# Side-chain swaps in an antibody against a TIGR01244 family phosphatase

The target was a TIGR01244 family phosphatase from Hyphomicrobiales.

Target sequence: MTTGVDRGLPADMREIGESFAVSGQISLAHVRAIADAGFSVIICNRPDGEAPDQPGAAQIETEARRLGLAFHYIPVFHSGLTSENVEATRRAVSQADGPIFAYCRSGARSSNLHALTMS

Starting antibody Fv, numbered sequentially along each chain: VH: EVQLVESGGALVQPGRSLRLSCAASGFDLEYQRMHWVRQAPGKGLEWVSGIYGNNVFGGYADSVKGRFTISRDNAKNSLYLQVNSLRAEDTALYYCVKPHPRRPNPINEKIQNSYWGQGTLVTVSS VL: DIVMTQFPLSLPVTPGEPASISCRSSQSLLVISGKNFLDWYLQKPGQSPQLLIYLGSNRASGVPDRFSGSGSGTDFTLKISRVEAEDVGVYYCMQNIRGLTFGQGTRLEIK

Modelled complex:
Amino acid sequence: MTTGVDRGLPADMREIGESFAVSGQISLAHVRAIADAGFSVIICNRPDGEAPDQPGAAQIETEARRLGLAFHYIPVFHSGLTSENVEATRRAVSQADGPIFAYCRSGARSSNLHALTMS
Amino acid sequence: EVQLVESGGALVQPGRSLRLSCAASGFDLEYQRMHWVRQAPGKGLEWVSGIYGNNVFGGYADSVKGRFTISRDNAKNSLYLQVNSLRAEDTALYYCVKPHPRRPNPINEKIQNSYWGQGTLVTVSS
Amino acid sequence: DIVMTQFPLSLPVTPGEPASISCRSSQSLLVISGKNFLDWYLQKPGQSPQLLIYLGSNRASGVPDRFSGSGSGTDFTLKISRVEAEDVGVYYCMQNIRGLTFGQGTRLEIK
Repeated sequence: MTTGVDRGLPADMREIGESFAVSGQISLAHVRAIADAGFSVIICNRPDGEAPDQPGAAQIETEARRLGLAFHYIPVFHSGLTSENVEATRRAVSQADGPIFAYCRSGARSSNLHALTMS
Repeated sequence: EVQLVESGGALVQPGRSLRLSCAASGFDLEYQRMHWVRQAPGKGLEWVSGIYGNNVFGGYADSVKGRFTISRDNAKNSLYLQVNSLRAEDTALYYCVKPHPRRPNPINEKIQNSYWGQGTLVTVSS
Repeated sequence: DIVMTQFPLSLPVTPGEPASISCRSSQSLLVISGKNFLDWYLQKPGQSPQLLIYLGSNRASGVPDRFSGSGSGTDFTLKISRVEAEDVGVYYCMQNIRGLTFGQGTRLEIK
């Protein structure tokens, strides 16, 4: 059985809905694996600057665009989820024509935002 | 009602250029995976190009790479294909295509189908 | 590039009899979500292609239940349980992972 790791996907990726997966921080190399796995959309929920070695959202976006993925920067700060986060996520989900991959530092904020948006 | 309407096809000599257009109505084409597919007379369907995500990035079949450019204008809800350096083998009916989504969308039912236009004919002849 | 191969390319059928069309992909179309990114189209003479089956096995809206899709990974089958005169045309399988790649087409004819 082929796993996400065998396809080059983040080891901590987990599906939280049929067509919605989350993980912690991704690398540029992961973006290709995400595209090849059949995802259509990347959502970045991690604000730039949380760690010194963190790839910027713009770097991930550039690679996502090169590979034909939609990209949304919807930063969730430690101060908590906002109504703007929910509305932006709702717009992204409404427009998606394929599976969605969202990330933050660990995937927890991405998972929580999804749960709130879909409730 | 969702519609895709292509235009811009013509009879042209080899080496000339055309701009094909596809007007979308009934849904927003922004962020949709949109494609051009062509069919030469009496032949099968051949993918030409696709435009994905929220940017102007496009993928291209090897037979057209470097000569064709896909783009879209979200304000006009329109998809374009610039076809340069046309050759006889580019003669075909060119379709604008939105394939069926690769997931159920619980929020937007308008995109839960496949849409094809009627095609626009490009004929390249000396 | 993903290569799609259909078999047979020509399919003469007596009305009322079943028909079966095979499609093979050069790589797996089964993505991590458990969906197969494989669609089936019918192109009737003089018309744009119309969707029959999406994501391997789901019948599109308005498509009669005599059409069914099966298979997974690299091998897929379209079946018509009882062919009717209106089913004449060219059938295409199509992958939707990277670009759109079509099989060569299967021409179904009434004999």

Every structure and binding effect here is a model's prediction, and none was measured in an experiment.

## Heavy Asn55Ser + Pro101Val

We began with heavy Asn55, in CDR-H2, which had no steady target contact, and heavy Pro101, in CDR-H3, which rested on target Asp97.

The calculation favored the variant, making it the best design so far. Ser55 packed on target Arg65 and hydrogen-bonded to its backbone, while Val101 stayed on Asp97. Heavy Asn54 also gained a bond to Arg65. Closer engagement of that helix may have helped, though neither swap was tested alone.

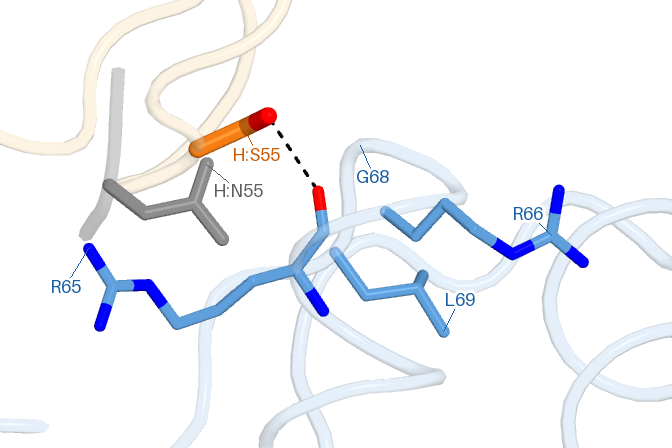
Heavy Asn55Ser near target Arg65 and Arg66, with the old side chain gray, the new one orange and target residues blue. Only one of the repeated predictions is pictured each time, with dashes for its possible hydrogen bonds; the discussion ignores those that don't recur across predictions.

## Heavy Asn54Gly + light Ile32Val

Heavy Asn54 hydrogen-bonded to target Arg65 and the Phe71 backbone. Light Ile32, in CDR-L1, lay against target Leu9 and Phe39.

The predicted effect was negative, and we set the variant aside. Gly54 lost those bonds, and Val32 shifted to target Arg7 and Met13. Heavy Tyr31 and Arg33 lost contacts too, so the cost may have come from a wider rearrangement.

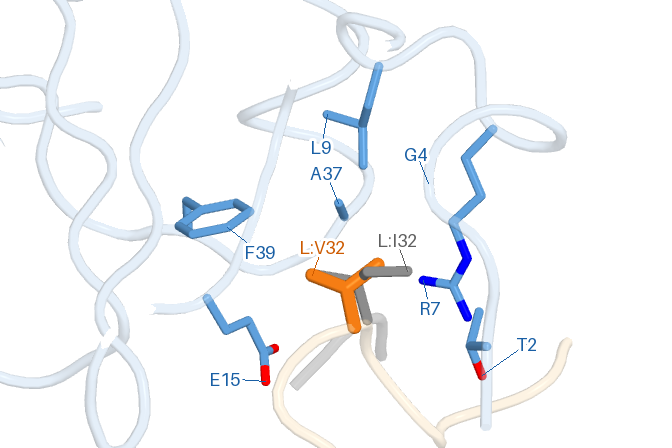
Light Ile32Val among target Arg7, Leu9, Ala37 and Phe39.

## Light Val31Arg + Ile32Val + Phe37Tyr

All three positions lay in CDR-L1. Val31 touched target Ala37 and Gly38, Ile32 touched Leu9 and Phe39, and light Phe37 touched Gly38 and Pro99.

This combination was favored by the calculation and carried forward. Arg31 hydrogen-bonded to the backbone of target Asp36, and Tyr37 to that of Gly38. This time Val32 packed on Phe39 and paired backbones with Ala37. Arginine and tyrosine offer hydrogen-bonding groups that valine and phenylalanine lack, which probably suited this exposed backbone.

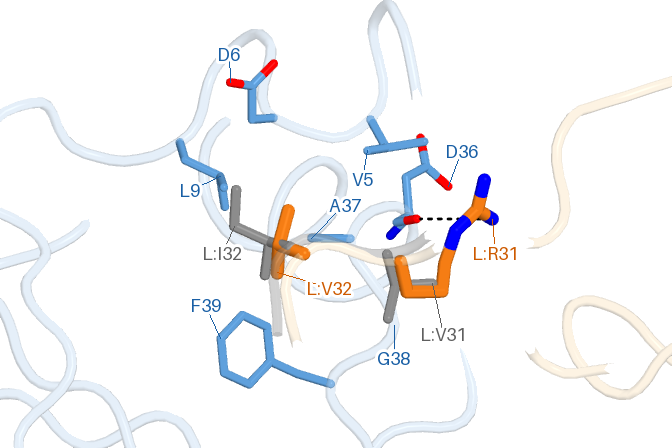
Light Ile32Val and Val31Arg beside target Asp36, Ala37, Gly38 and Phe39.

## Light Ser33Phe

Next along that loop, light Ser33 only grazed target Glu15 and Pro99.

Here the predicted effect was positive, and Phe33 joined the best design so far. Its ring packed against target Glu15, Ser19, Phe20, Phe39 and Pro99. Since this swap came alone, the gain was its own, probably because a large aromatic group covered a partly hydrophobic patch that serine could not fill.

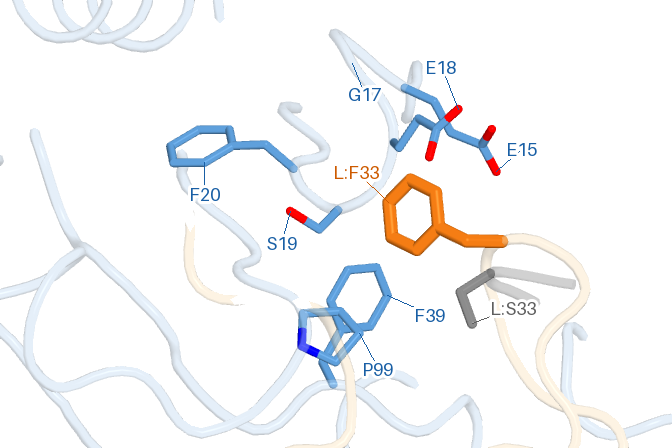
Light Ser33Phe with target Glu15, Ser19, Phe20, Phe39 and Pro99.

## Heavy Gly53Ile + Asn54Gln

Back in CDR-H2, Gly53 skimmed target Gly68, Leu69 and Ala70, while Asn54 bonded to Arg65 and Phe71.

The calculation was indifferent, so neither swap was kept. Ile53 packed on Ala70, but the longer Gln54 lost asparagine's bonds. New packing may have offset lost polar contacts.

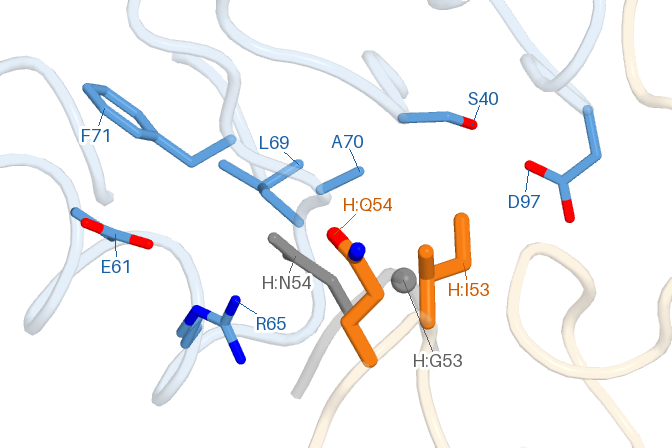
Heavy Asn54Gln and Gly53Ile near target Arg65, Ala70 and Phe71.

## Heavy Gly53Ala + Asn54Gly + Asn105Arg

Heavy Gly53 and Asn54 again started beside target Ala70 and Phe71. Heavy Asn105, in CDR-H3, hydrogen-bonded to the backbone of target Val93, Ser94 and Ala96.

The predicted effect was roughly neutral, and we kept the earlier design. Ala53 touched Ala70 and bonded through its backbone to Arg65, while Gly54 lost contact. Arg105 traded the backbone bonds for a salt bridge with target Glu18, apparently an even exchange.

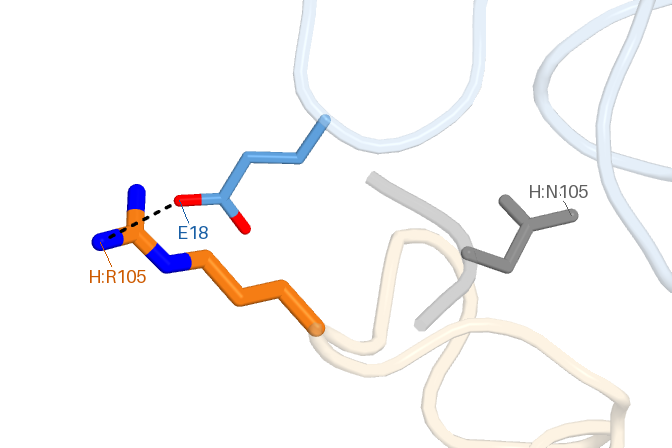
Heavy Asn105Arg and target Glu18, with the old binder overlaid on the new pose.

## Heavy Val101Arg + Ile107Asn + light Phe33Thr

Heavy Val101 sat on target Asp97, and heavy Ile107 on the helix bearing Arg90, Val93 and Ser94. Light Phe33 covered the patch around target Phe20.

The calculation strongly disfavored this variant, and it was dropped. Arg101 gained a bond to the target Ala96 backbone, but Asn107 had no steady contact and Thr33 retained only Phe39 and Pro99. Lost hydrophobic packing was a likely cause, though the blame could not be divided among the swaps.

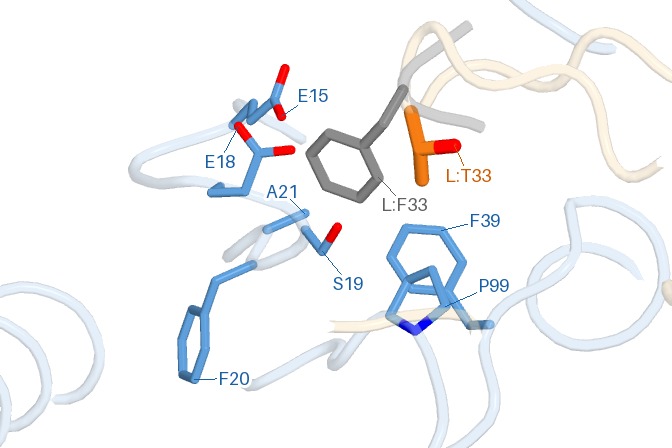
Light Phe33Thr facing target Phe20, Phe39 and Pro99.

## Heavy Val56Asp + light Arg31Ser

Heavy Val56, in CDR-H2, hardly reached target Arg65. Light Arg31 bonded to the target Asp36 backbone and packed on Ala37 and Gly38.

The predicted effect was strongly negative, so both original residues stayed. Asp56 formed no salt bridge with Arg65, and Ser31 merely brushed target Arg7. Serine was probably too short to replace arginine's contacts, although the new negative charge might also have hurt.

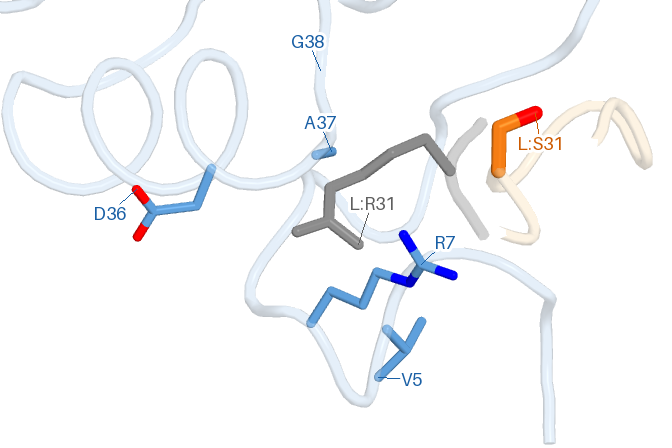
Light Arg31Ser near target Arg7, Asp36, Ala37 and Gly38.

## Heavy Gly53Ser + light Tyr37Lys

Heavy Gly53 made only glancing contact around target Leu69, whereas light Tyr37 both packed on target Gly38 and bonded to its backbone.

This pair was disfavored by the calculation and discarded. Ser53 scarcely touched target Arg65, and Lys37 scarcely touched Gly38 and Pro99. A flexible lysine may have been a poor substitute for a flat ring against glycine, but heavy Asn54 also lost its bond to target Phe71.

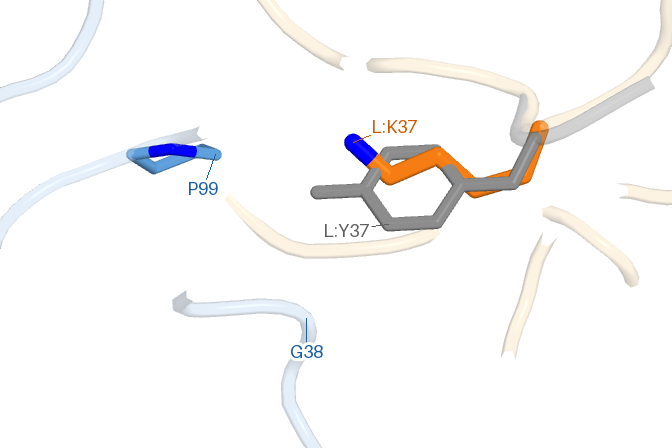
Light Tyr37Lys beside target Gly38 and Pro99.

## Heavy Gly53Ala + Asn54Gly

This pair returned without the swap at heavy 105. Gly53 had skimmed target Ala70, and Asn54 had bonded to Arg65 and Phe71.

The prediction barely moved, and neither was retained. Ala53 packed on Ala70, Gly54 lost contact, and heavy Arg33 and Tyr52 gained bonds to target Ser40, perhaps in compensation. Evidently Gly54 was tolerated in this setting.

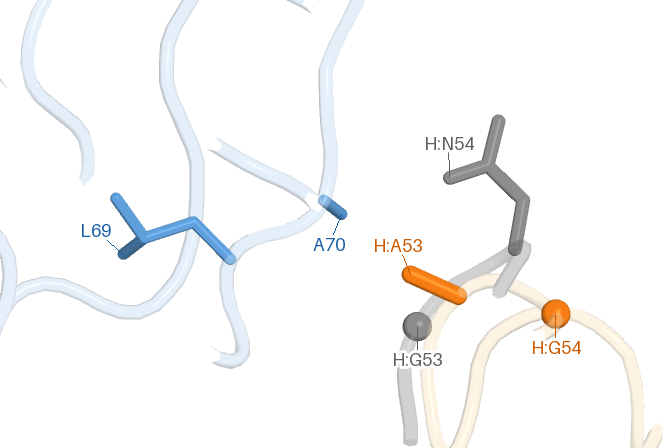
Heavy Asn54Gly and Gly53Ala by target Leu69 and Ala70, with the old binder overlaid on the new pose.

## Heavy Phe57Tyr

Heavy Phe57, in CDR-H2, leaned on target Arg66.

The calculation showed no real preference, so phenylalanine stayed. Tyr57 made no steady contact, suggesting that the Arg66 packing contributed little.

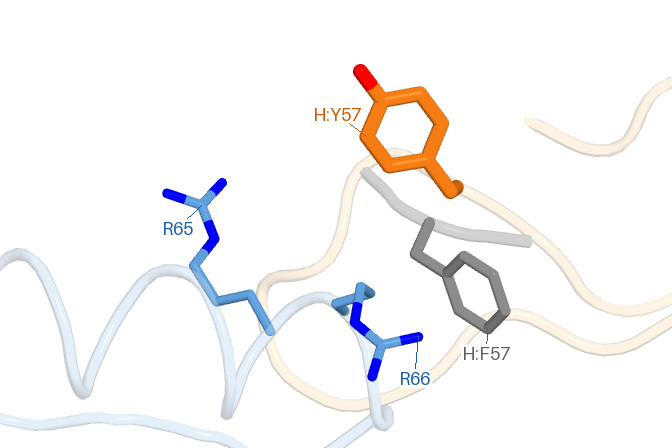
Heavy Phe57Tyr near target Arg65 and Arg66.

## Heavy Asn105Lys

Heavy Asn105 bonded to the backbone of target Val93, Ser94 and Ala96, where a helix ended.

Its replacement had a neutral predicted effect and was not adopted. Like arginine before it, Lys105 formed a salt bridge with target Glu18 instead. The charge pair seemingly just repaid the lost bonds.

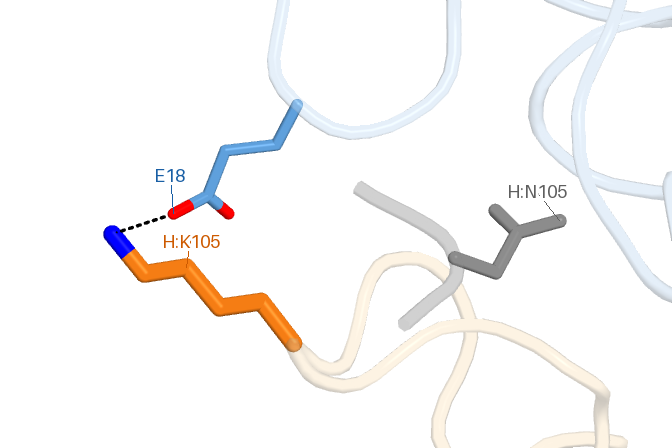
Heavy Asn105Lys and target Glu18, with the old binder overlaid on the new pose.

## Heavy Tyr52Trp

Heavy Tyr52, in CDR-H2, lay against target Gly68.

The variant was neither favored nor disfavored by the calculation, and tyrosine remained. Trp52 also lay on Gly68, so the larger ring apparently found nothing more to cover.

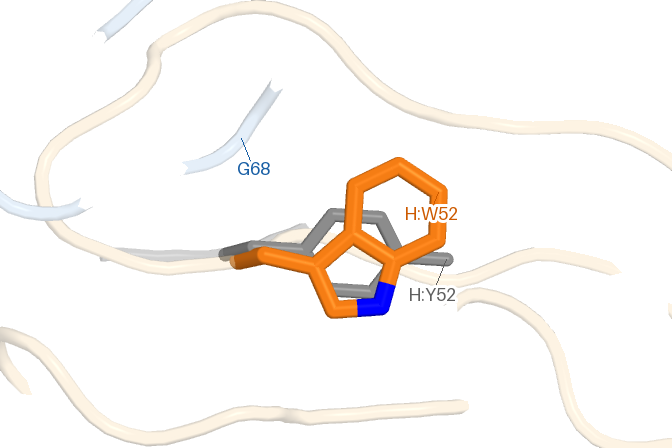
Heavy Tyr52Trp against target Gly68.

## Heavy Val101Pro + Ile111Leu

In CDR-H3, Val101 touched target Asp97 and Ile111 touched target Gln95.

The predicted effect was negligible, leaving the best design so far unchanged. The restored Pro101 still touched Asp97, while Leu111 lost contact. This hinted that neither valine at 101 nor the packing from 111 was essential.

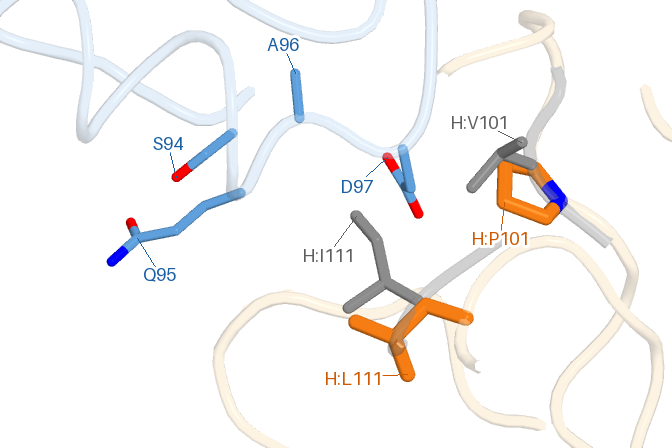
Heavy Ile111Leu and Val101Pro near target Gln95 and Asp97.

## Heavy Asn54Tyr + Ser55Glu + Phe57Glu

In CDR-H2, Asn54 bonded to target Arg65 and Phe71, Ser55 bonded to the Arg65 backbone, and Phe57 rested on Arg66.

The calculation rated the variant about equal, and it was not kept. Tyr54 packed on Arg65, Ala70 and Phe71 and hydrogen-bonded to target His72. Glu55 only packed on Arg65, and Glu57 had no steady contact. Neither formed a salt bridge, perhaps explaining why opposite charges brought no gain.

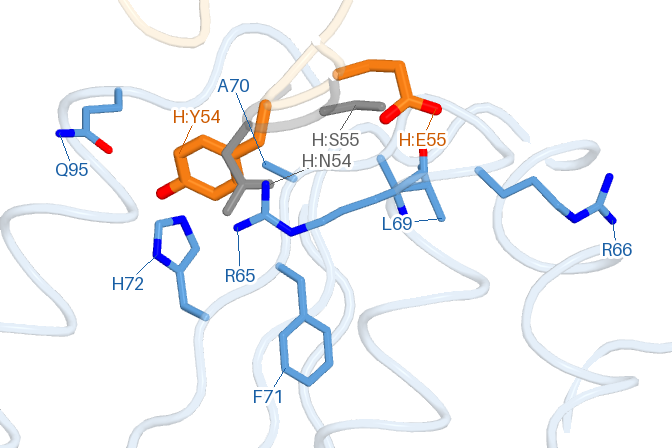
Heavy Asn54Tyr and Ser55Glu near target Arg65, Ala70, Phe71 and His72.

## The resulting design

The best overall carried heavy Asn55Ser + Pro101Val and light Val31Arg + Ile32Val + Ser33Phe + Phe37Tyr. The calculation strongly favored it over the start and modelled its interface with confidence.

Final sequences: VH: EVQLVESGGALVQPGRSLRLSCAASGFDLEYQRMHWVRQAPGKGLEWVSGIYGNSVFGGYADSVKGRFTISRDNAKNSLYLQVNSLRAEDTALYYCVKPHVRRPNPINEKIQNSYWGQGTLVTVSS VL: DIVMTQFPLSLPVTPGEPASISCRSSQSLLRVFGKNYLDWYLQKPGQSPQLLIYLGSNRASGVPDRFSGSGSGTDFTLKISRVEAEDVGVYYCMQNIRGLTFGQGTRLEIK

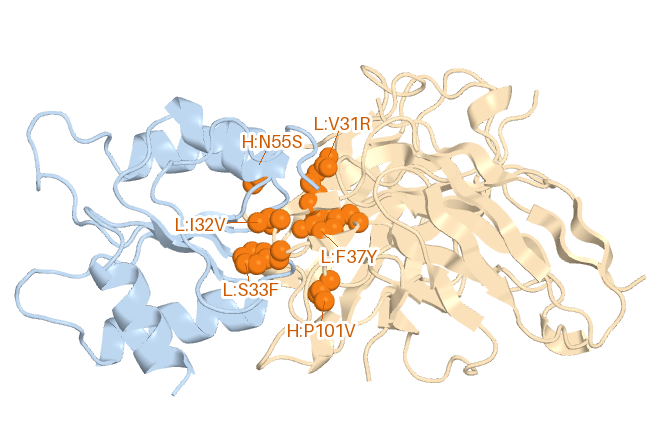
The final complex, with the target pale blue, the binder pale orange and the changed side chains as orange spheres.

## What the predictions favored against this target

The clearest preference was for a large aromatic side chain at light 33, over target Phe20, Phe39 and Pro99. Grouped swaps also pointed to a long hydrogen-bond donor at light 31 and tyrosine at light 37, both engaging the target backbone from Asp36 to Gly38, and to a hydrophobic residue at heavy 107 against Val93.

Heavy Arg33, Arg102 and Asn108 held target Asp97 and Ser94 through hydrogen bonds, but were never varied. Heavy 105 accepted either backbone bonding or a salt bridge, and CDR-H2 tolerated many side chains.

The predictions argued against combinations that shrank light 31 or 33, put lysine at light 37 or made heavy 107 polar. Acidic residues placed near target Arg65 and Arg66 brought no predicted benefit.